# Editing a minibinder against protein adenylyltransferase

The target is protein adenylyltransferase: MLTKKEIINLLKKELPYLKAIFGVKRIGLFGSFSKGIQREDSDVDIIVEFEKPIGLKFVELADYIENLLGRKIDILTPAGIKTIRIRKVAEDIEKSIIYV

The starting binder is: NIDKFFKKIFEILKKGEEEAKAKASGLSPIEKFLGSEKFADALMEIRRIKRRAEREGMTEEEVLRELAKKLPLLYAFIKKELEKQ

Predicted starting complex, target first:
Amino acid sequence: MLTKKEIINLLKKELPYLKAIFGVKRIGLFGSFSKGIQREDSDVDIIVEFEKPIGLKFVELADYIENLLGRKIDILTPAGIKTIRIRKVAEDIEKSIIYV
Amino acid sequence: NIDKFFKKIFEILKKGEEEAKAKASGLSPIEKFLGSEKFADALMEIRRIKRRAEREGMTEEEVLRELAKKLPLLYAFIKKELEKQ
Repeated sequence: MLTKKEIINLLKKELPYLKAIFGVKRIGLFGSFSKGIQREDSDVDIIVEFEKPIGLKFVELADYIENLLGRKIDILTPAGIKTIRIRKVAEDIEKSIIYV
Repeated sequence: NIDKFFKKIFEILKKGEEEAKAKASGLSPIEKFLGSEKFADALMEIRRIKRRAEREGMTEEEVLRELAKKLPLLYAFIKKELEKQ
């Protein structure tokens, strides 16, 4: 089963490429994988901060990370966190983030 | 099929993004949105809708209803562009 440590290691290796090609400023893991409570069928929850908006190249980034991890992902941005209406949910996400 | 419909949606969004980037000023709300960080979160939502559509065999109308519910600004733009065809 895919683990937190494996995800972090893969993302760390790829970080120079993600920065150069997709304009990634920071990338992190959150949710069930960061907490170690993931199920076998859990999606990987990724937070991404960009230097500048990348538009539709975002779809390429999502596909790239899915292929890298071999698993479906959900990507959230800082702007996306700000739209979460239930404050407790947003706080729990922010507390669980492990940046690479 | 539904895959072709999603390709059309992404083509519409790409064209809209390119046209917004070509403008120097006077951007509409949709054009500002297409250049914003929030567009990435919307694209992730479209990907979630696509996964559901594939799993459940959703029709184009069902997809449009989900877009209208979850992403009303993009829905309005997509619908307008689809009607031009």

All structures and binding outcomes here are predicted, and none is measured.

## 1. Lys14Glu/Ala40Gln

Which way does predicted binding move when the starting binder, our first template, receives Lys14Glu/Ala40Gln? Sharply downward.

In binder helix 3, Ala40 rests against target Phe58. Gln40 instead reaches target Phe50 and Pro53 and hydrogen-bonds to the backbone of Ile54 and Gly55, while Glu14 in binder helix 1 leans on target Leu56. Nearby binder residues lose packing against target Gly55 and Thr77, suggesting a disturbed fit, though neither edit can be blamed alone.

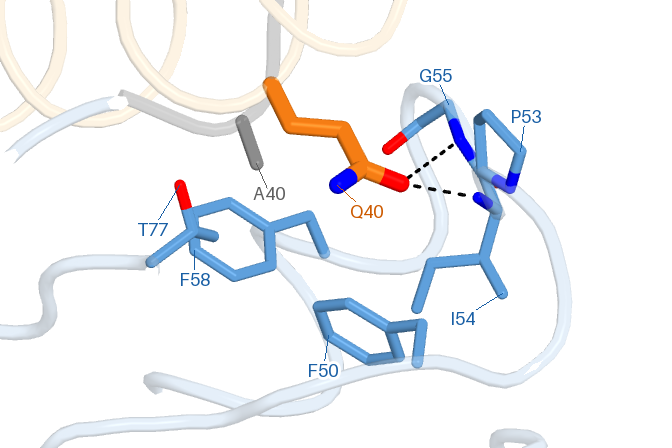
Ala40Gln, with the old side chain gray, the new one orange and target residues, including Pro53, Gly55 and Phe58, blue. In every panel, a dashed line is a polar contact in that particular model; some don't hold up in repeat predictions, and the text doesn't count them.

## 2. Arg51Leu

Is Arg51Leu harmful or helpful to the modelled complex? Very harmful.

Arg51, in binder helix 3, forms a salt bridge with target Glu66, lies against Lys72 and hydrogen-bonds to the Ile73 backbone. Leucine makes no lasting contact, probably because it lacks the reach and charge this polar patch calls for.

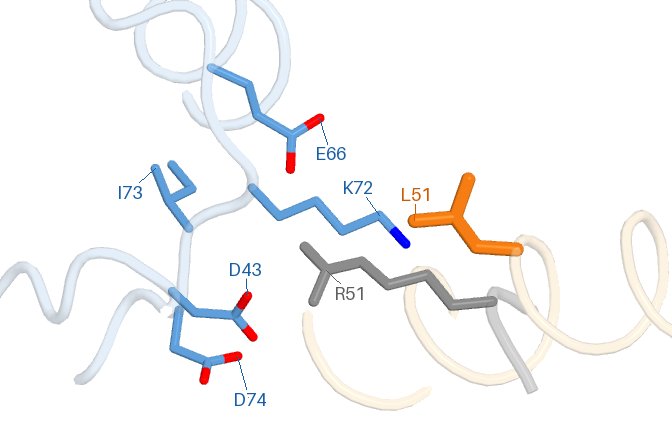
Arg51Leu beside target Glu66, Lys72 and Ile73.

## 3. Ile30Val

Is the Ile30Val variant predicted to bind more tightly than the template? Yes, more tightly, and it becomes the template.

Neither side chain at this position in binder helix 2 steadily touches the target. Binder Glu37 loses its contact with target Thr77, but the contacts do not explain the gain.

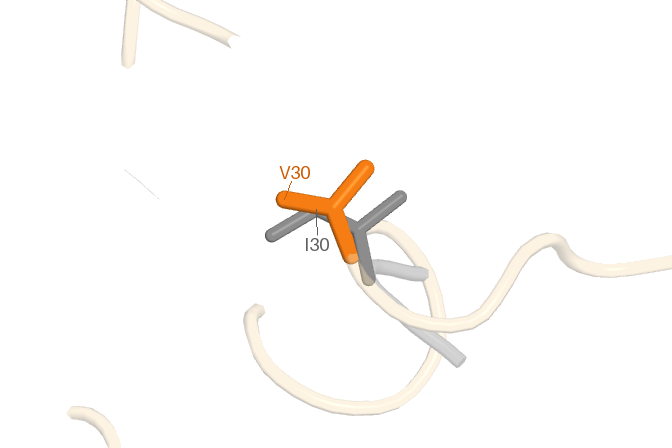
Ile30Val, with no target residue near enough to draw.

## 4. Lys14Arg/Ala40Val

Where does computed binding go with Lys14Arg/Ala40Val? Far downward.

Binder Lys14 lies against target Leu56, which arginine only grazes. Val40 keeps alanine's contact with target Phe58 and adds Thr77, but binder Leu43 parts from target Val59. The branched valine may crowd a snug site, although its effect cannot be separated from arginine's.

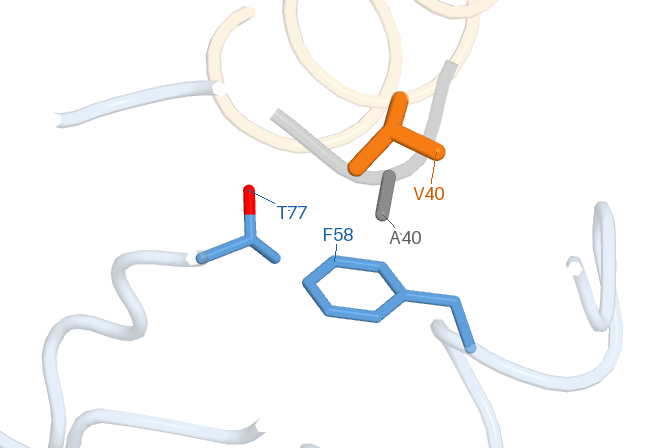
Ala40Val beside target Phe58 and Thr77.

## 5. Glu17Leu

Does Glu17Leu help or harm the predicted complex? It harms it greatly.

Glu17, in binder helix 1, touches target Gly55 and hydrogen-bonds to the Leu56 backbone. Leucine keeps the touch but cannot form the bond, and binder Arg51 also loses its bond to target Ile73. New packing between binder Phe10 and target Leu56 apparently cannot compensate.

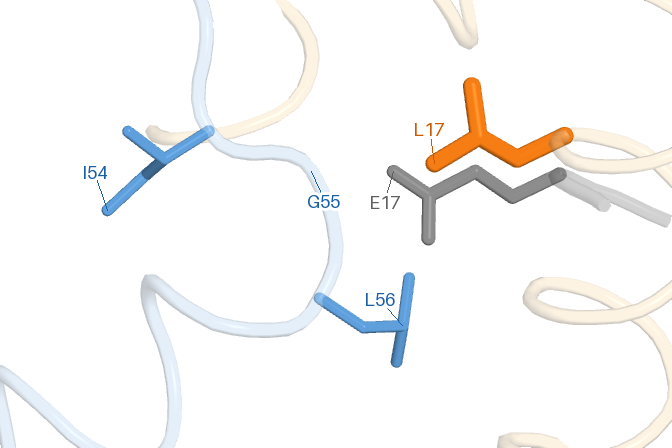
Glu17Leu beside target Ile54, Gly55 and Leu56.

## 6. Lys14Leu/Ala40Ile

Is Lys14Leu/Ala40Ile expected to bind more tightly than the template? No, much less tightly.

In the template, Lys14 meets target Leu56 and Ala40 meets target Phe58. The variant cannot be placed reliably, so its contacts are unknown. Crowding at binder position 40 would fit glutamine, valine and isoleucine alike, but each arrives with an edit at position 14.

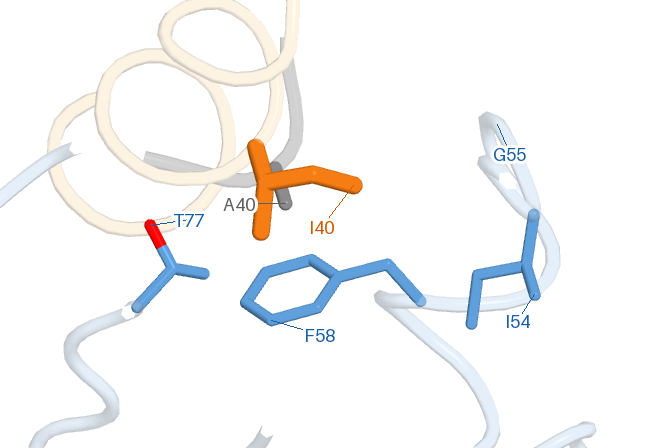
Ala40Ile with target Gly55, Phe58 and Thr77.

## 7. Glu37Asp

In which direction does Glu37Asp move predicted binding? Upward, so Asp37 joins Val30 in the template.

From a binder loop, Glu37 rests on target Ala79. Aspartate only brushes target Pro53, Thr77 and Ala79. The same charge on a shorter side chain may be easier to accommodate, but no firm new contact accounts for the improvement.

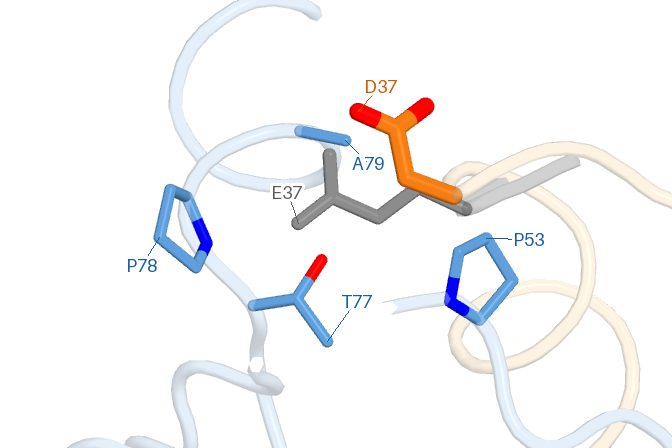
Glu37Asp near target Pro53, Thr77 and Ala79.

## 8. Asp41Ala

Is Asp41Ala helpful or harmful to the computed complex? Severely harmful.

Asp41, in binder helix 3, hydrogen-bonds to the side chain of target Thr77 and the backbone of Thr77 and Gly80. Alanine's methyl group can make none of these bonds, and the variant has no dependable placement, suggesting that the carboxylate is an anchor.

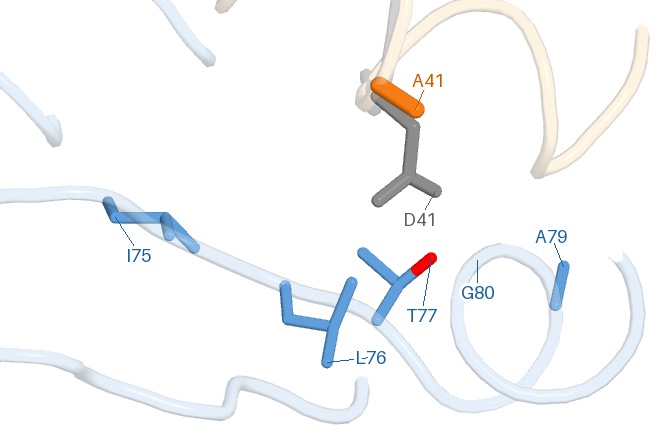
Asp41Ala with target Thr77, Ala79 and Gly80.

## 9. Arg52Lys

Does Arg52Lys give tighter predicted binding than the template? No, it is about as tight, and the template keeps Arg52.

The edit preserves a positive charge in binder helix 3, and neither residue holds a contact with the target, which probably explains the flat result.

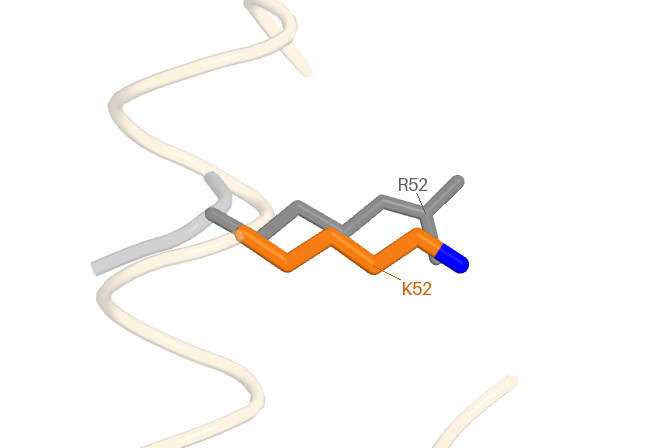
Arg52Lys, with no target residue within drawing range.

## 10. Glu17Ser

Which way does modelled binding shift with Glu17Ser? Steeply downward.

How this variant sits on the target is uncertain. Serine can form hydrogen bonds, but is probably too short to reach the target Leu56 backbone as binder Glu17 does. Together with the leucine result, this suggests that both length and polarity matter.

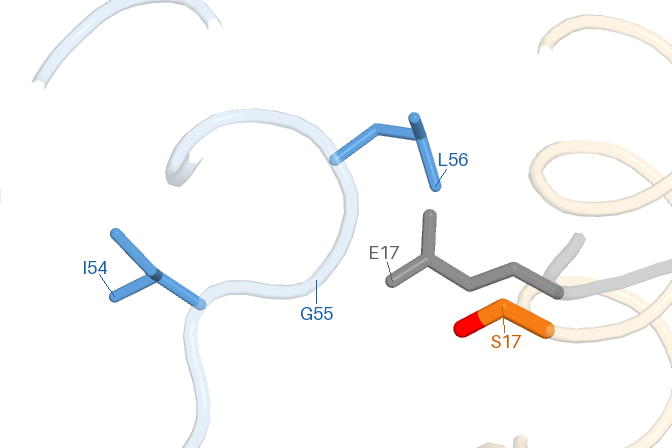
Glu17Ser with target Ile54, Gly55 and Leu56.

## 11. Leu43Gln/Arg51Ala

Does Leu43Gln/Arg51Ala harm or help the predicted complex? It harms it badly.

Leu43, in binder helix 3, covers the hydrophobic target residues Leu56, Phe58 and Val59, an unlikely home for a polar amide. Alanine, meanwhile, cannot replace binder Arg51's salt bridge or hydrogen bond. No trustworthy arrangement emerges. Since replacing Arg51 alone is already costly, the share due to Gln43 is unknown.

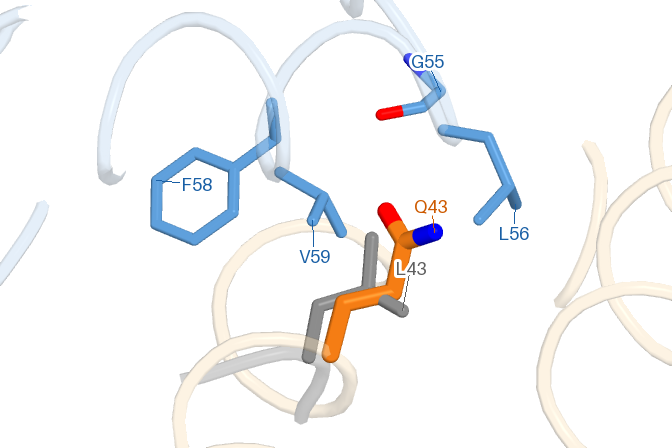
Leu43Gln laid onto the template's pose, with target Leu56, Phe58 and Val59.

## 12. Phe39Tyr/Met44Gln

Is the Phe39Tyr/Met44Gln variant computed to bind more tightly than the template? Yes, and both edits are carried forward.

Both lie in binder helix 3. Gln44 keeps methionine's packing against target Phe58, Asp74 and Ile75, and adds hydrogen bonds to Asp74 and the Ile75 backbone. Tyr39 retains phenylalanine's contact with target Gly55 but leaves Leu56, which binder Lys14 and Glu17 now press against.

Binder Arg51 gains a salt bridge to target Asp43, while binder Arg47 loses one to target Asp63 and binder Phe10 leaves target Val59. An amide pairing with the target's strand is a plausible source of the gain, but neither edit is tested alone.

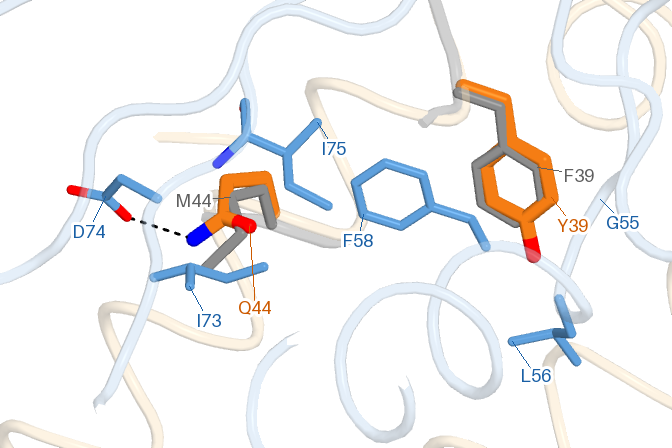
Met44Gln and Phe39Tyr with target Gly55, Leu56, Phe58, Asp74 and Ile75.

## 13. Glu17Tyr

Where does Glu17Tyr take predicted binding? A long way down.

Tyrosine still meets target Gly55 but gives up glutamate's packing and backbone bond at Leu56, and binder Gln44 loses packing against target Ile75. Though long and polar, tyrosine presumably cannot put a hydrogen-bond acceptor where the flexible glutamate does.

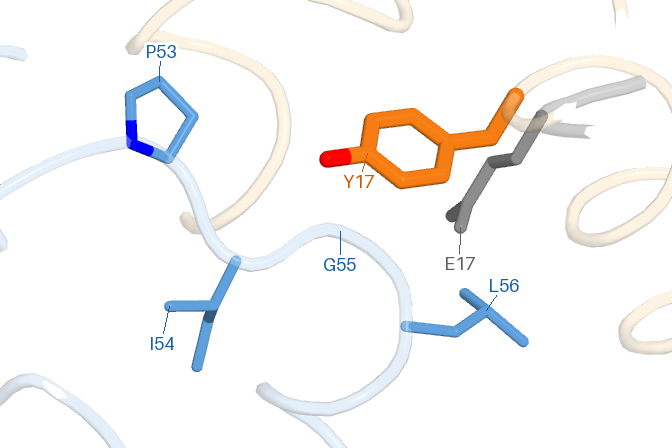
Glu17Tyr beside target Pro53, Gly55 and Leu56.

## 14. Phe10Tyr

Is Phe10Tyr harmful or helpful to the modelled complex? Neither; it is roughly neutral, and Phe10 stays.

Either ring in binder helix 1 lies against target Leu56, and tyrosine also reaches Val59. The shared aromatic surface seems to do the job, with little to gain from the extra contact.

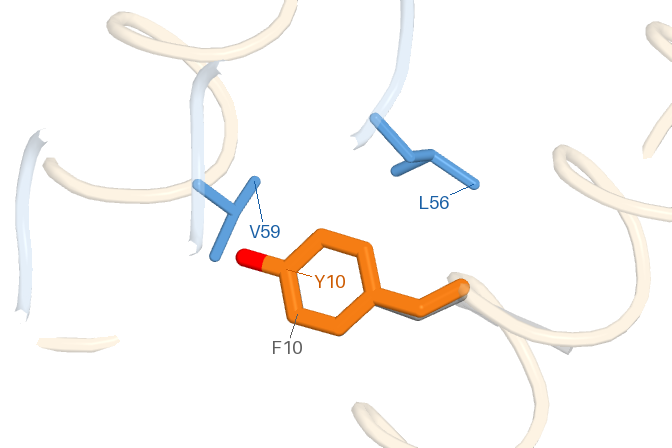
Phe10Tyr beside target Leu56 and Val59.

## 15. Gln44Val

Is Gln44Val predicted to hold the target more tightly than the template does? No, far less tightly.

Valine still touches target Phe58 and Ile75, but loses Asp74 and the bond to the Ile75 backbone. Binder Asp41 also loses its backbone bonds to target Thr77 and Gly80. Methionine serves at position 44 without glutamine's hydrogen bonds, so valine's short, branched shape is probably part of the problem.

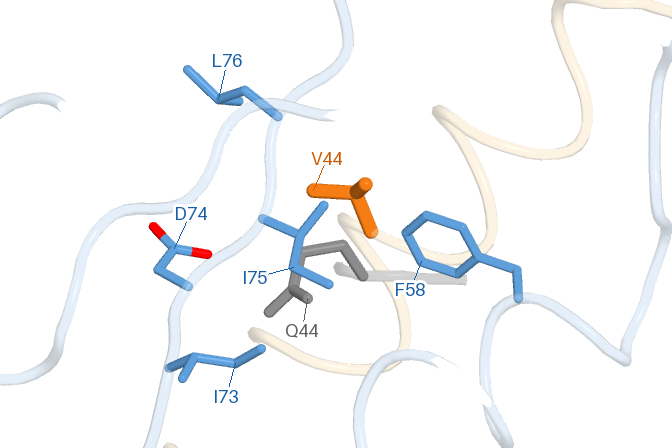
Gln44Val beside target Phe58, Asp74 and Ile75.

## 16. Arg47Gln

In which direction does computed binding move with Arg47Gln? Strongly downward.

Arg47, in binder helix 3, lies over target Ala62 and forms a salt bridge with Glu66. The shorter, neutral glutamine touches only target Val59, so the lost charge pairing is the likely cost.

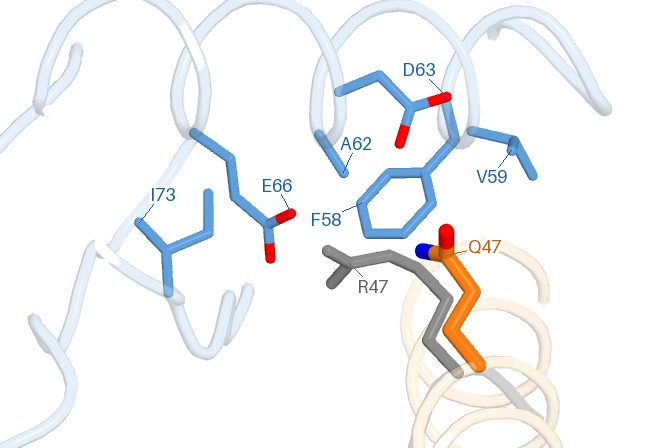
Arg47Gln beside target Val59, Ala62 and Glu66.

## The final design and what the target wants

The best design is variant 12, which carries Ile30Val/Glu37Asp/Phe39Tyr/Met44Gln. It is predicted to bind far better than the starting binder, through a confidently modelled interface.

Its sequence is: NIDKFFKKIFEILKKGEEEAKAKASGLSPVEKFLGSDKYADALQEIRRIKRRAEREGMTEEEVLRELAKKLPLLYAFIKKELEKQ

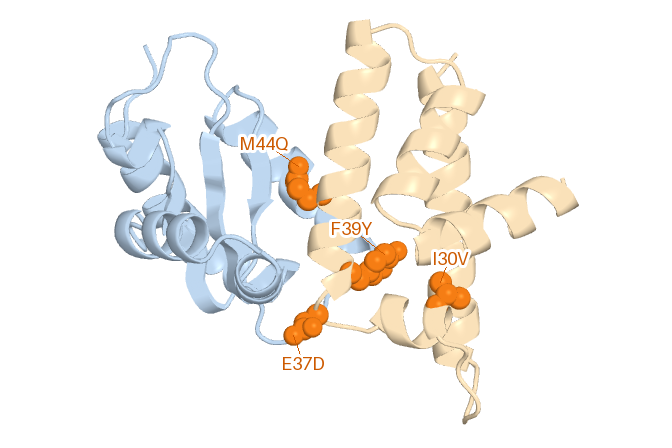
The whole final complex, with the target pale blue, the binder pale orange and side chains that differ from the start as orange spheres.

The predictions favor a binder that covers the target's hydrophobic patch and surrounds it with well-placed polar groups. Binder Phe10, Leu13, Lys14 and Leu43 gather around target Leu56, while binder Ala40, Leu43 and Gln44 cover target Phe58. Either phenylalanine or tyrosine suits binder position 10.

For hydrogen bonds, they favor glutamate at binder position 17 for the target Leu56 backbone, and aspartate at 41 for target Thr77 and Gly80. Binder position 44 appears to need a long side chain, with glutamine, tested alongside Tyr39, bonding to target Asp74 and Ile75. Arginines at binder positions 47, 48 and 51 complement the target's acidic Asp43, Glu66 and Asp74.

The predictions argue against replacing the binder's carboxylates at 17 or 41, removing the charge at 47 or 51, or putting valine at 44. Enlarging Ala40, changing Lys14 and making Leu43 polar also look risky, though that evidence comes only from paired edits. The smaller Val30 and Asp37 are favored, for reasons the contacts leave open.